# Reading an Interface: A Nanobody on Acyl Carrier Protein

The target is an acyl carrier protein from Flavobacteriaceae, a member of the family that ferries growing acyl chains during fatty acid synthesis. The binder is a nanobody of 113 residues. All structures and outcomes here are computed; nothing was measured at the bench.

Target sequence: MDYIKKTIKDFFYEFIEDIELGDEEDYFESGIVNSLFAMQLVLFIEKTFKLQLTGEDLDIKKMNTINAVVELVNKKLEKVGQE

Starting nanobody: DVQLVESGGGLVQPGGSLRLSCAASESISGTLFMAWYRQGPGEQRELVAVIFIDGDTKYADSVKGRFTISRDNAKNMVYLLMSNLRPEDTAVYYCNRLRSGPWGQGTQVTVSS

Here is the predicted structure of the unmutated complex.
């Protein structure tokens, strides 16, 4: 948990200087980030954690907060281990 | 998985216009990226246009300025407005969520005199 969450938060803060973002804060609704950031986040997750995200994963409810992204990554990593 | 049905293709003259429609079986209002792809004869499927959840769009260079992707979340529809069509736009056009399969049947667009 701490490693995945820290890694994701570090990526967020490279984009959103001087703005503190809560772990449950909806960053799409607040307008802090945009759709380009969302694509960059997807690519970052896939490269960093060696995962593939699909269209089902790319849903605002699964990616709209830091905790949601952490949960998505944990879920995908668990599935990789099951195969 | 969401089922997607493409329609609106047909035979059109060079310089003509068509609007393709994509009907989704489930809500797409939360889907971050919707896309149109096409596959020409003997070619691999290529990405044509993407529309983001916030309304931003991206286009392949070959169609930039001629094609417009849009979405209507209330109707679960995605559209591709094609104008100034050229013979090289001839292809089967597919709609999907970005990074998704399986693919629908697509809709044939043929640009010919």
């Amino acid at each position: 948990m701490d490693y995945i969450k820290k890694t994701i938060k570090d990526f967020f803060y490279e984009f959103i200087e001087d703005i503190e973002l809560g772990d449950e804060e909806d960053y799409f609704e607040s307008g802090i980030v945009n759709s380009l950031f969302a694509m960059q986040l997807v690519l970052f997750i896939e490269k960093t954690f060696k995962l593939q995200l699909t269209g089902e994963d790319l849903d605002i409810k699964k990616m709209n907060t830091i905790n949601a992204v952490v949960e998505l990554v944990n879920k995908k990593l668990e599935k990789v281990g099951q195969e | 998985d969401v089922q997607l049905v493409e329609s609106g293709g047909g035979l059109v003259q060079p310089g003509g216009s068509l609007r393709l429609s994509c009907a989704a079986s489930e809500s797409i209002s939360g889907t971050l990226f919707m896309a149109w792809y096409r596959q020409g004869p003997g070619e691999q499927r290529e990405l044509v246009a993407v529309i983001f959840i916030d309304g931003d769009t991206k286009y392949a260079d070959s169609v930039k300025g001629r094609f417009t992707i849009s979405r209507d979340n209330a109707k679960n529809m995605v559209y591709l407005l094609m104008s100034n069509l050229r013979p090289e736009d001839t292809a089967v056009y597919y709609c999907n969520r970005l990074r998704s399969g399986p693919w629908g049947q697509g809709t044939q667009v043929t640009v010919s005199s």

The starting design sits over a groove lined by hydrophobic target residues, with polar and charged groups around it. In CDR1, binder L32 packs against target F28, L58, D59, I60 and M63, while binder F33 covers target A38, M39 and L58. In CDR2, binder F52 lies on target S35, and binder D54 hydrogen-bonds to that serine's backbone and side chain. In CDR3, binder R99 forms a salt bridge with target E46. This design is the first baseline. Each trial changes the current baseline, and a change is carried forward only if the result ranks higher.

## The hydrophobic centre of CDR1

Trial 1 makes L32V/F33I. These neighbours supply most of the binder's greasy surface, and L32 also shares a backbone-backbone hydrogen bond with target L58. Predicted affinity falls far below the baseline, which stays. The model finds no dependable placement, so new contacts cannot be read. One likely reason is lost hydrophobic bulk: valine is smaller than leucine, and isoleucine lacks phenylalanine's ring.

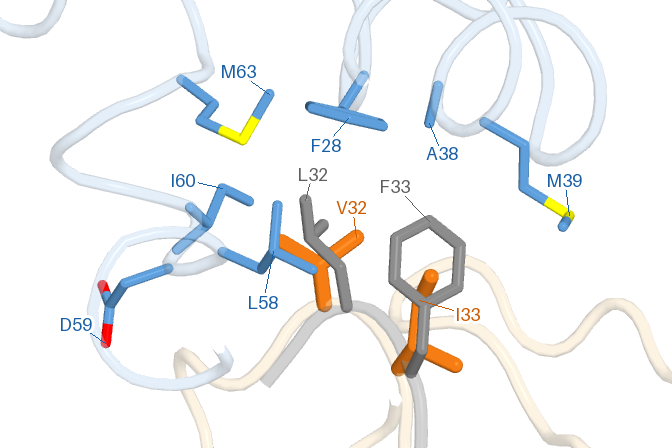
Close-up of L32V/F33I, with the old side chains in gray, the new ones in orange and target residues F28, A38, M39, L58, D59, I60 and M63 in blue. The close-ups each come from a single predicted structure, whose polar contacts are dashed; the text counts only contacts that most of the models share.

## Where CDR1 and CDR3 flank the groove

Trial 2 makes G30N/R99G. Binder G30 shares a backbone-backbone hydrogen bond with target I60; R99 pairs with target E46, packs on target T54 and bonds through its backbone to target G55. The variant ranks lower, and the baseline stays. Its pose is uncertain, but glycine cannot replace arginine's charge opposite E46, which may contribute.

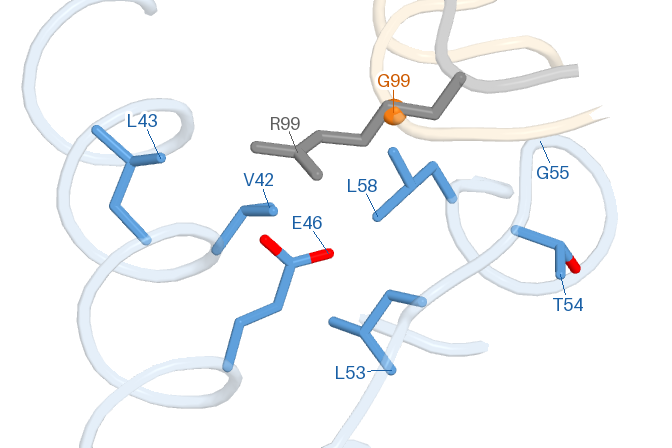
Close-up of R99G near target residues V42, L43, E46, L53, T54, G55 and L58.

Trial 3 makes F33L/L98P. Binder F33 packs on target A38, M39 and L58, while L98 lies lightly against target M39, T54, G55 and L58. The modelled interaction gets weaker, so neither change is kept. No reliable pose emerges. Losing the aromatic ring at 33 is a plausible cost, though proline's rigidity at 98 could matter as much.

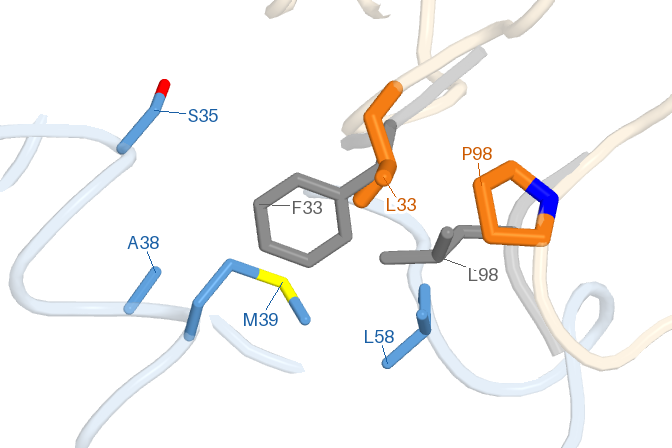
Close-up of F33L/L98P near target residues S35, A38, M39 and L58.

Trial 4 makes L32Y/S100L. Binder L32 fills the patch formed by target F28, L58, D59, I60 and M63; the side chain of S100 hydrogen-bonds to the backbone of target G55. The pair scores far below the baseline, which is retained. The model cannot place it with confidence. Tyrosine brings extra size and a polar hydroxyl to a mostly greasy patch, while leucine cannot make serine's hydrogen bond; either may hurt.

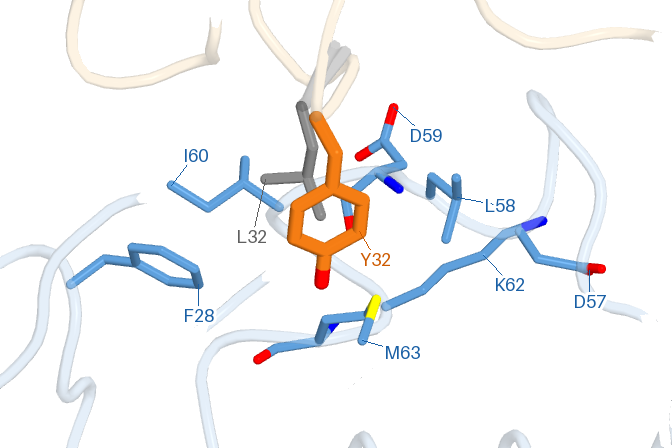
The L32Y variant laid onto the earlier design's pose, near target residues F28, D57, L58, D59, I60, K62 and M63.

Trial 5 makes R99I/S100A. The old residues give CDR3 its salt bridge to target E46 and a side-chain hydrogen bond to the backbone of target G55. Predicted affinity drops steeply, and the baseline is unchanged. The new contacts are unresolved, but both replacements are nonpolar and can supply neither interaction, which probably counts against them.

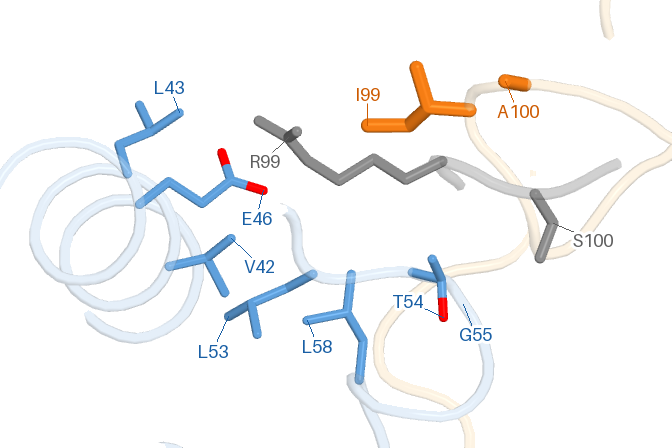
The R99I/S100A variant laid onto the earlier design's pose, near target residues V42, L43, E46, L53, T54, G55 and L58.

Trial 6 tests R99Y alone. Again the starting arginine reaches target E46 and T54, with a backbone link to target G55. The variant ranks below the baseline, which stays. Its placement is not dependable. Tyrosine is large but uncharged, so size alone seems a poor substitute for arginine here.

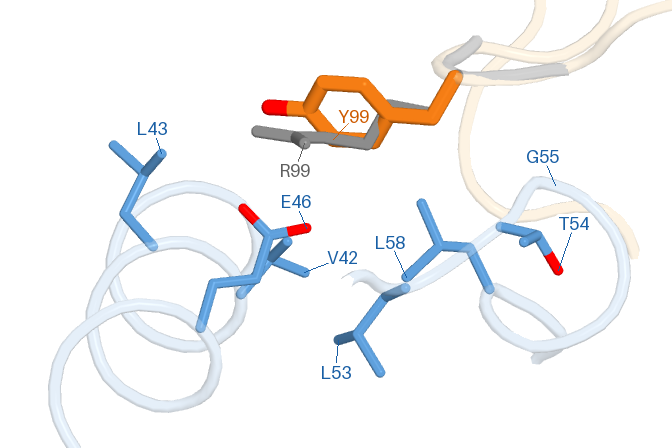
Close-up of R99Y near target residues V42, L43, E46, L53, T54, G55 and L58.

## CDR2 above target S35

Trial 7 tests F52G alone. Binder F52 lays its aromatic ring on target S35. The modelled interaction gets stronger, and F52G enters the baseline. G52 now only grazes S35, binder F33 gains contact with that serine, and binder D56 loses its hydrogen bond to it. A bulky hydrophobic ring probably suits this small polar residue poorly, and removing it may give F33 room.

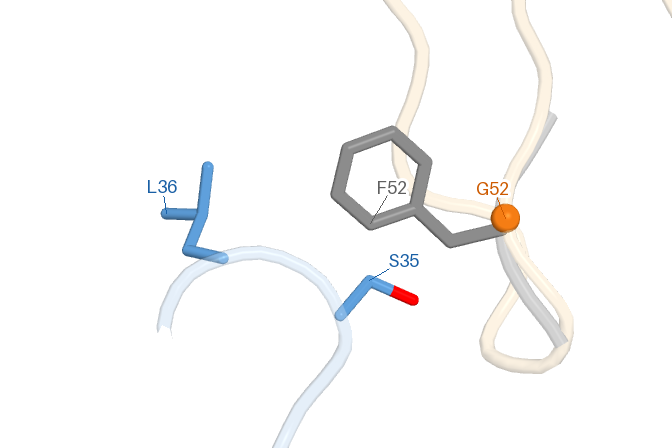
Close-up of F52G near target residues S35 and L36.

## CDR3 along the target loop

Trial 8 makes R97S/L98V. In the new baseline, binder R97 packs on target G55, and L98 lightly touches target M39, T54, G55 and L58. The variant ranks lower, so both original residues stay. S97 has only slight contact with target G55 and L58, though V98 packs on T54 and L58. Elsewhere, R99 loses its salt bridge with E46 and its packing on T54, and F33 loses S35. Those losses may outweigh new contacts from L32, V50 and I53, but the two changes cannot be separated.

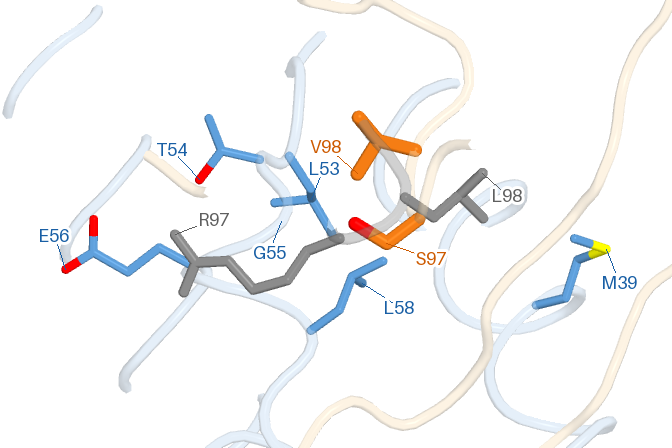
Close-up of R97S/L98V near target residues M39, L53, T54, G55, E56 and L58.

Trial 9 returns to G30N/R99G, now with G52 in place. The old contacts are G30's backbone link to target I60 and R99's salt bridge with target E46, plus its contacts at T54 and G55. The result is roughly level with the baseline, which is kept. N30 preserves the backbone link and packs on target I60 and K61; G99 merely brushes L53, T54 and G55. The added packing at 30 may offset the lost charge pair, so R99's value appears to depend on its surroundings.

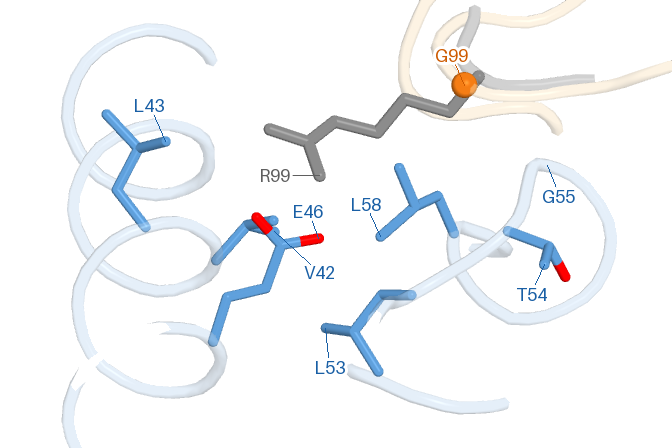
Close-up of R99G near target residues V42, L43, E46, L53, T54, G55 and L58, in the G52 background.

## Around S35 and the I60 edge

Trial 10 makes F33G/D54H. Binder F33 packs on target S35 and M39, and D54 makes its two hydrogen bonds to S35. Predicted affinity falls sharply, and the baseline stays. No trustworthy pose is available. Glycine removes the whole aromatic side chain at 33, a likely cost; the part played by histidine is unclear.

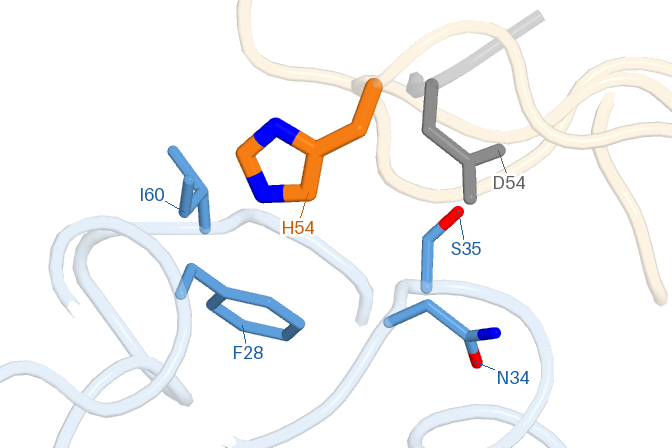
Close-up of D54H near target residues F28, N34, S35 and I60.

Trial 11 makes G30E/L32Y. Binder G30 bonds through its backbone to target I60, and L32 packs into the patch around target F28, L58 and M63. The pair ranks far lower and is not carried forward. Its contacts remain unresolved. Glutamate may be unwelcome near acidic target D59, and tyrosine again puts a polar group into L32's greasy site.

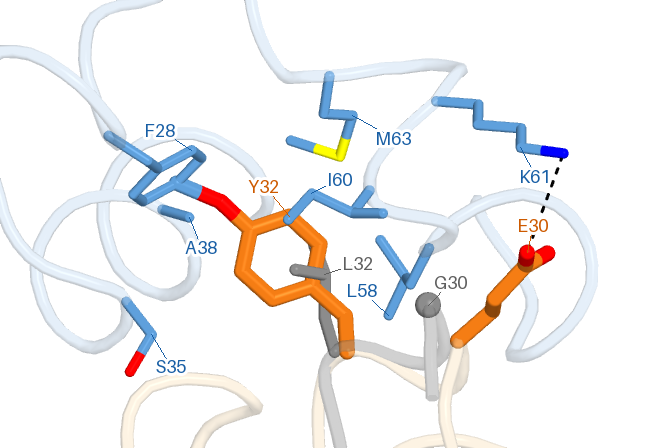
Close-up of G30E/L32Y near target residues F28, S35, A38, L58, I60, K61 and M63.

Trial 12 tests T31I alone. Binder T31 lightly touches target L58 and D59. The prediction barely moves, so the baseline remains. I31 still grazes L58 but no longer D59. With so little contact before or after, this position probably has little influence.

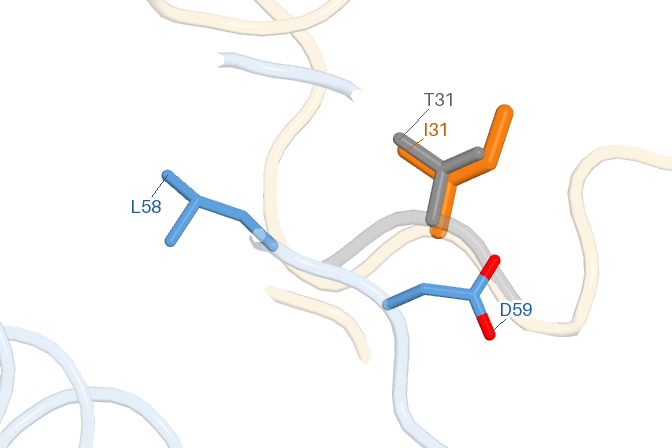
Close-up of T31I near target residues L58 and D59.

## Two flanks of the groove

Trial 13 makes D56K/L98I. Binder D56 is only lightly in contact with target S35 and L36; L98 lies loosely near target M39, T54, G55 and L58. The pair scores above the baseline and becomes part of it. K56 packs on target N34 and L36, I98 packs on M39 and L58, and R99 gains contact with L53. Better packing on both flanks may explain the gain, but its shares cannot be assigned.

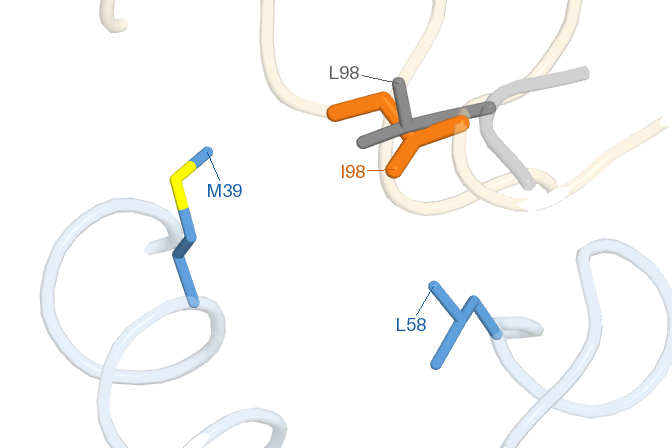
Close-up of L98I near target residues M39 and L58.

Trial 14 makes G30R/S100G. Binder G30 offers only its backbone link to target I60, while S100 now just brushes target G55. The modelled interaction gets stronger, and both changes join the baseline. R30 keeps the backbone link, packs on target D59, I60 and K61, and forms a salt bridge with D59. G100 still brushes G55. The new opposite-charge pair is the clearest visible gain, though S100G's contribution is not isolated.

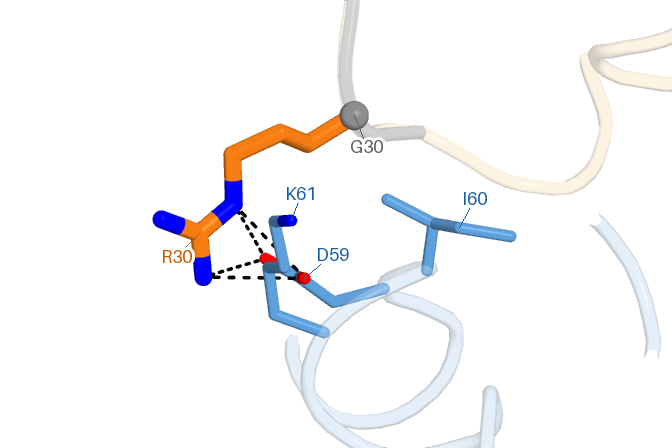
Close-up of G30R near target residues D59, I60 and K61.

## The centre and its rim

Trial 15 makes F33L/D54W. Binder F33 packs on target S35, A38, M39 and L58, and D54 hydrogen-bonds to S35. The variant ranks far below the baseline, which stays. L33 touches L36, A38 and M39 but loses S35 and L58. W54 packs on F28, S35 and I60 but gives up both hydrogen bonds. Extra hydrophobic contact probably does not repay that polar loss.

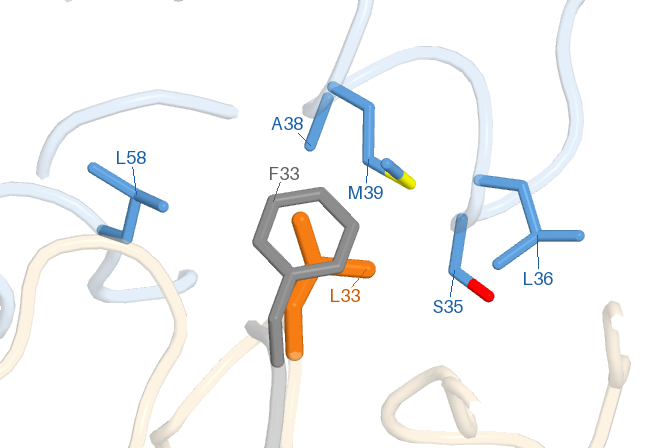
Close-up of F33L near target residues S35, L36, A38, M39 and L58.

Trial 16 makes F33Y/R99E. Binder F33 covers the same four target residues, and R99 pairs with target E46 while packing on L53, T54 and L58. Predicted affinity falls a long way, and the baseline holds. Y33 keeps A38, M39 and L58 but loses S35; E99 finds no lasting partner. Placing a negative charge near E46 is a likely penalty, though F33Y may add its own.

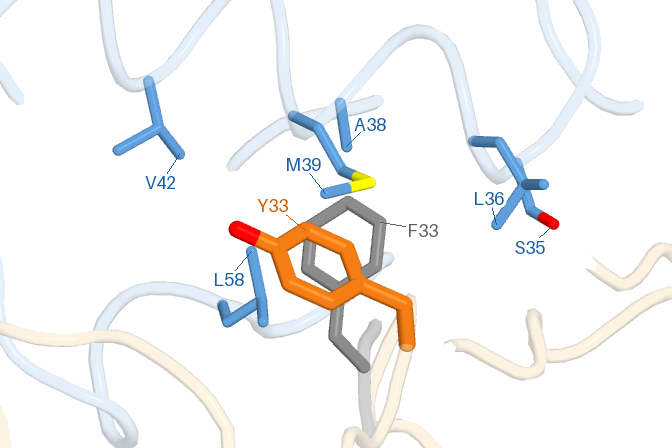
Close-up of F33Y near target residues S35, L36, A38, M39, V42 and L58.

Trial 17 makes L32M/G52I. Binder L32 occupies its usual patch around target F28, L58, D59, I60 and M63, while G52 just grazes target S35. The pair scores far below the baseline, so neither change is adopted. M32 keeps all of L32's listed contacts. I52 packs on S35 and M39, but F33 loses S35 and K56 loses N34 and L36. Bulk at 52 may be crowding its neighbours, although L32M cannot be cleared.

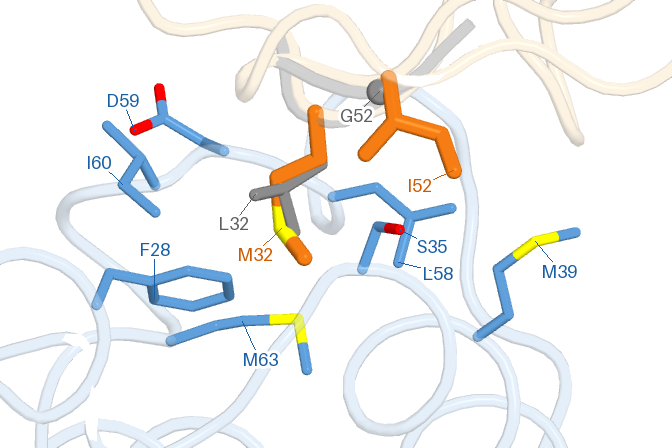
Close-up of L32M/G52I near target residues F28, S35, M39, L58, D59, I60 and M63.

## The best design and what this target wants

The overall best is the design from trial 14, carrying G30R, F52G, D56K, L98I and S100G. It ranks far above the start, with a confident predicted interface.

Final nanobody: DVQLVESGGGLVQPGGSLRLSCAASESISRTLFMAWYRQGPGEQRELVAVIGIDGKTKYADSVKGRFTISRDNAKNMVYLLMSNLRPEDTAVYYCNRIRGGPWGQGTQVTVSS

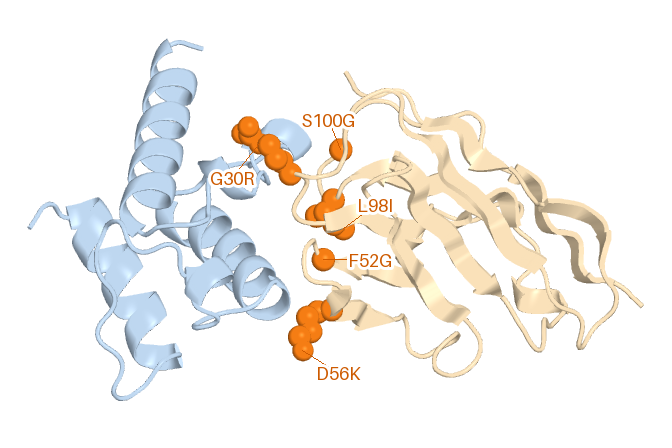
The whole final complex, with the target pale blue, the binder pale orange and the side chains that differ from the start shown as orange spheres.

The predictions favor a hydrophobic centre: leucine at binder 32, against target F28, L58, I60 and M63, and phenylalanine at 33, against A38, M39 and L58. Every tested replacement at either position ranks lower, but always alongside another change, so the individual costs remain uncertain.

Beside target S35, they favor aspartate at binder 54, whose side chain can hydrogen-bond, and little bulk at 52. The glycine at 52 has the firmest support, since F52G improves the prediction alone.

Around the rim, positive charge fits acidic target residues: R30 meets D59, and R99 meets E46. R99Y alone ranks lower, yet R99G with N30 once breaks even, so R99 is helpful rather than indispensable. K56 and I98 add packing as a pair, and glycine at 100 is tolerated in the best design. Position 31 seems fairly indifferent to the one change tried.

What the predictions advise against is acidic side chains facing D59 or E46, bulk over S35, and trading the central leucine and phenylalanine for smaller or more polar groups.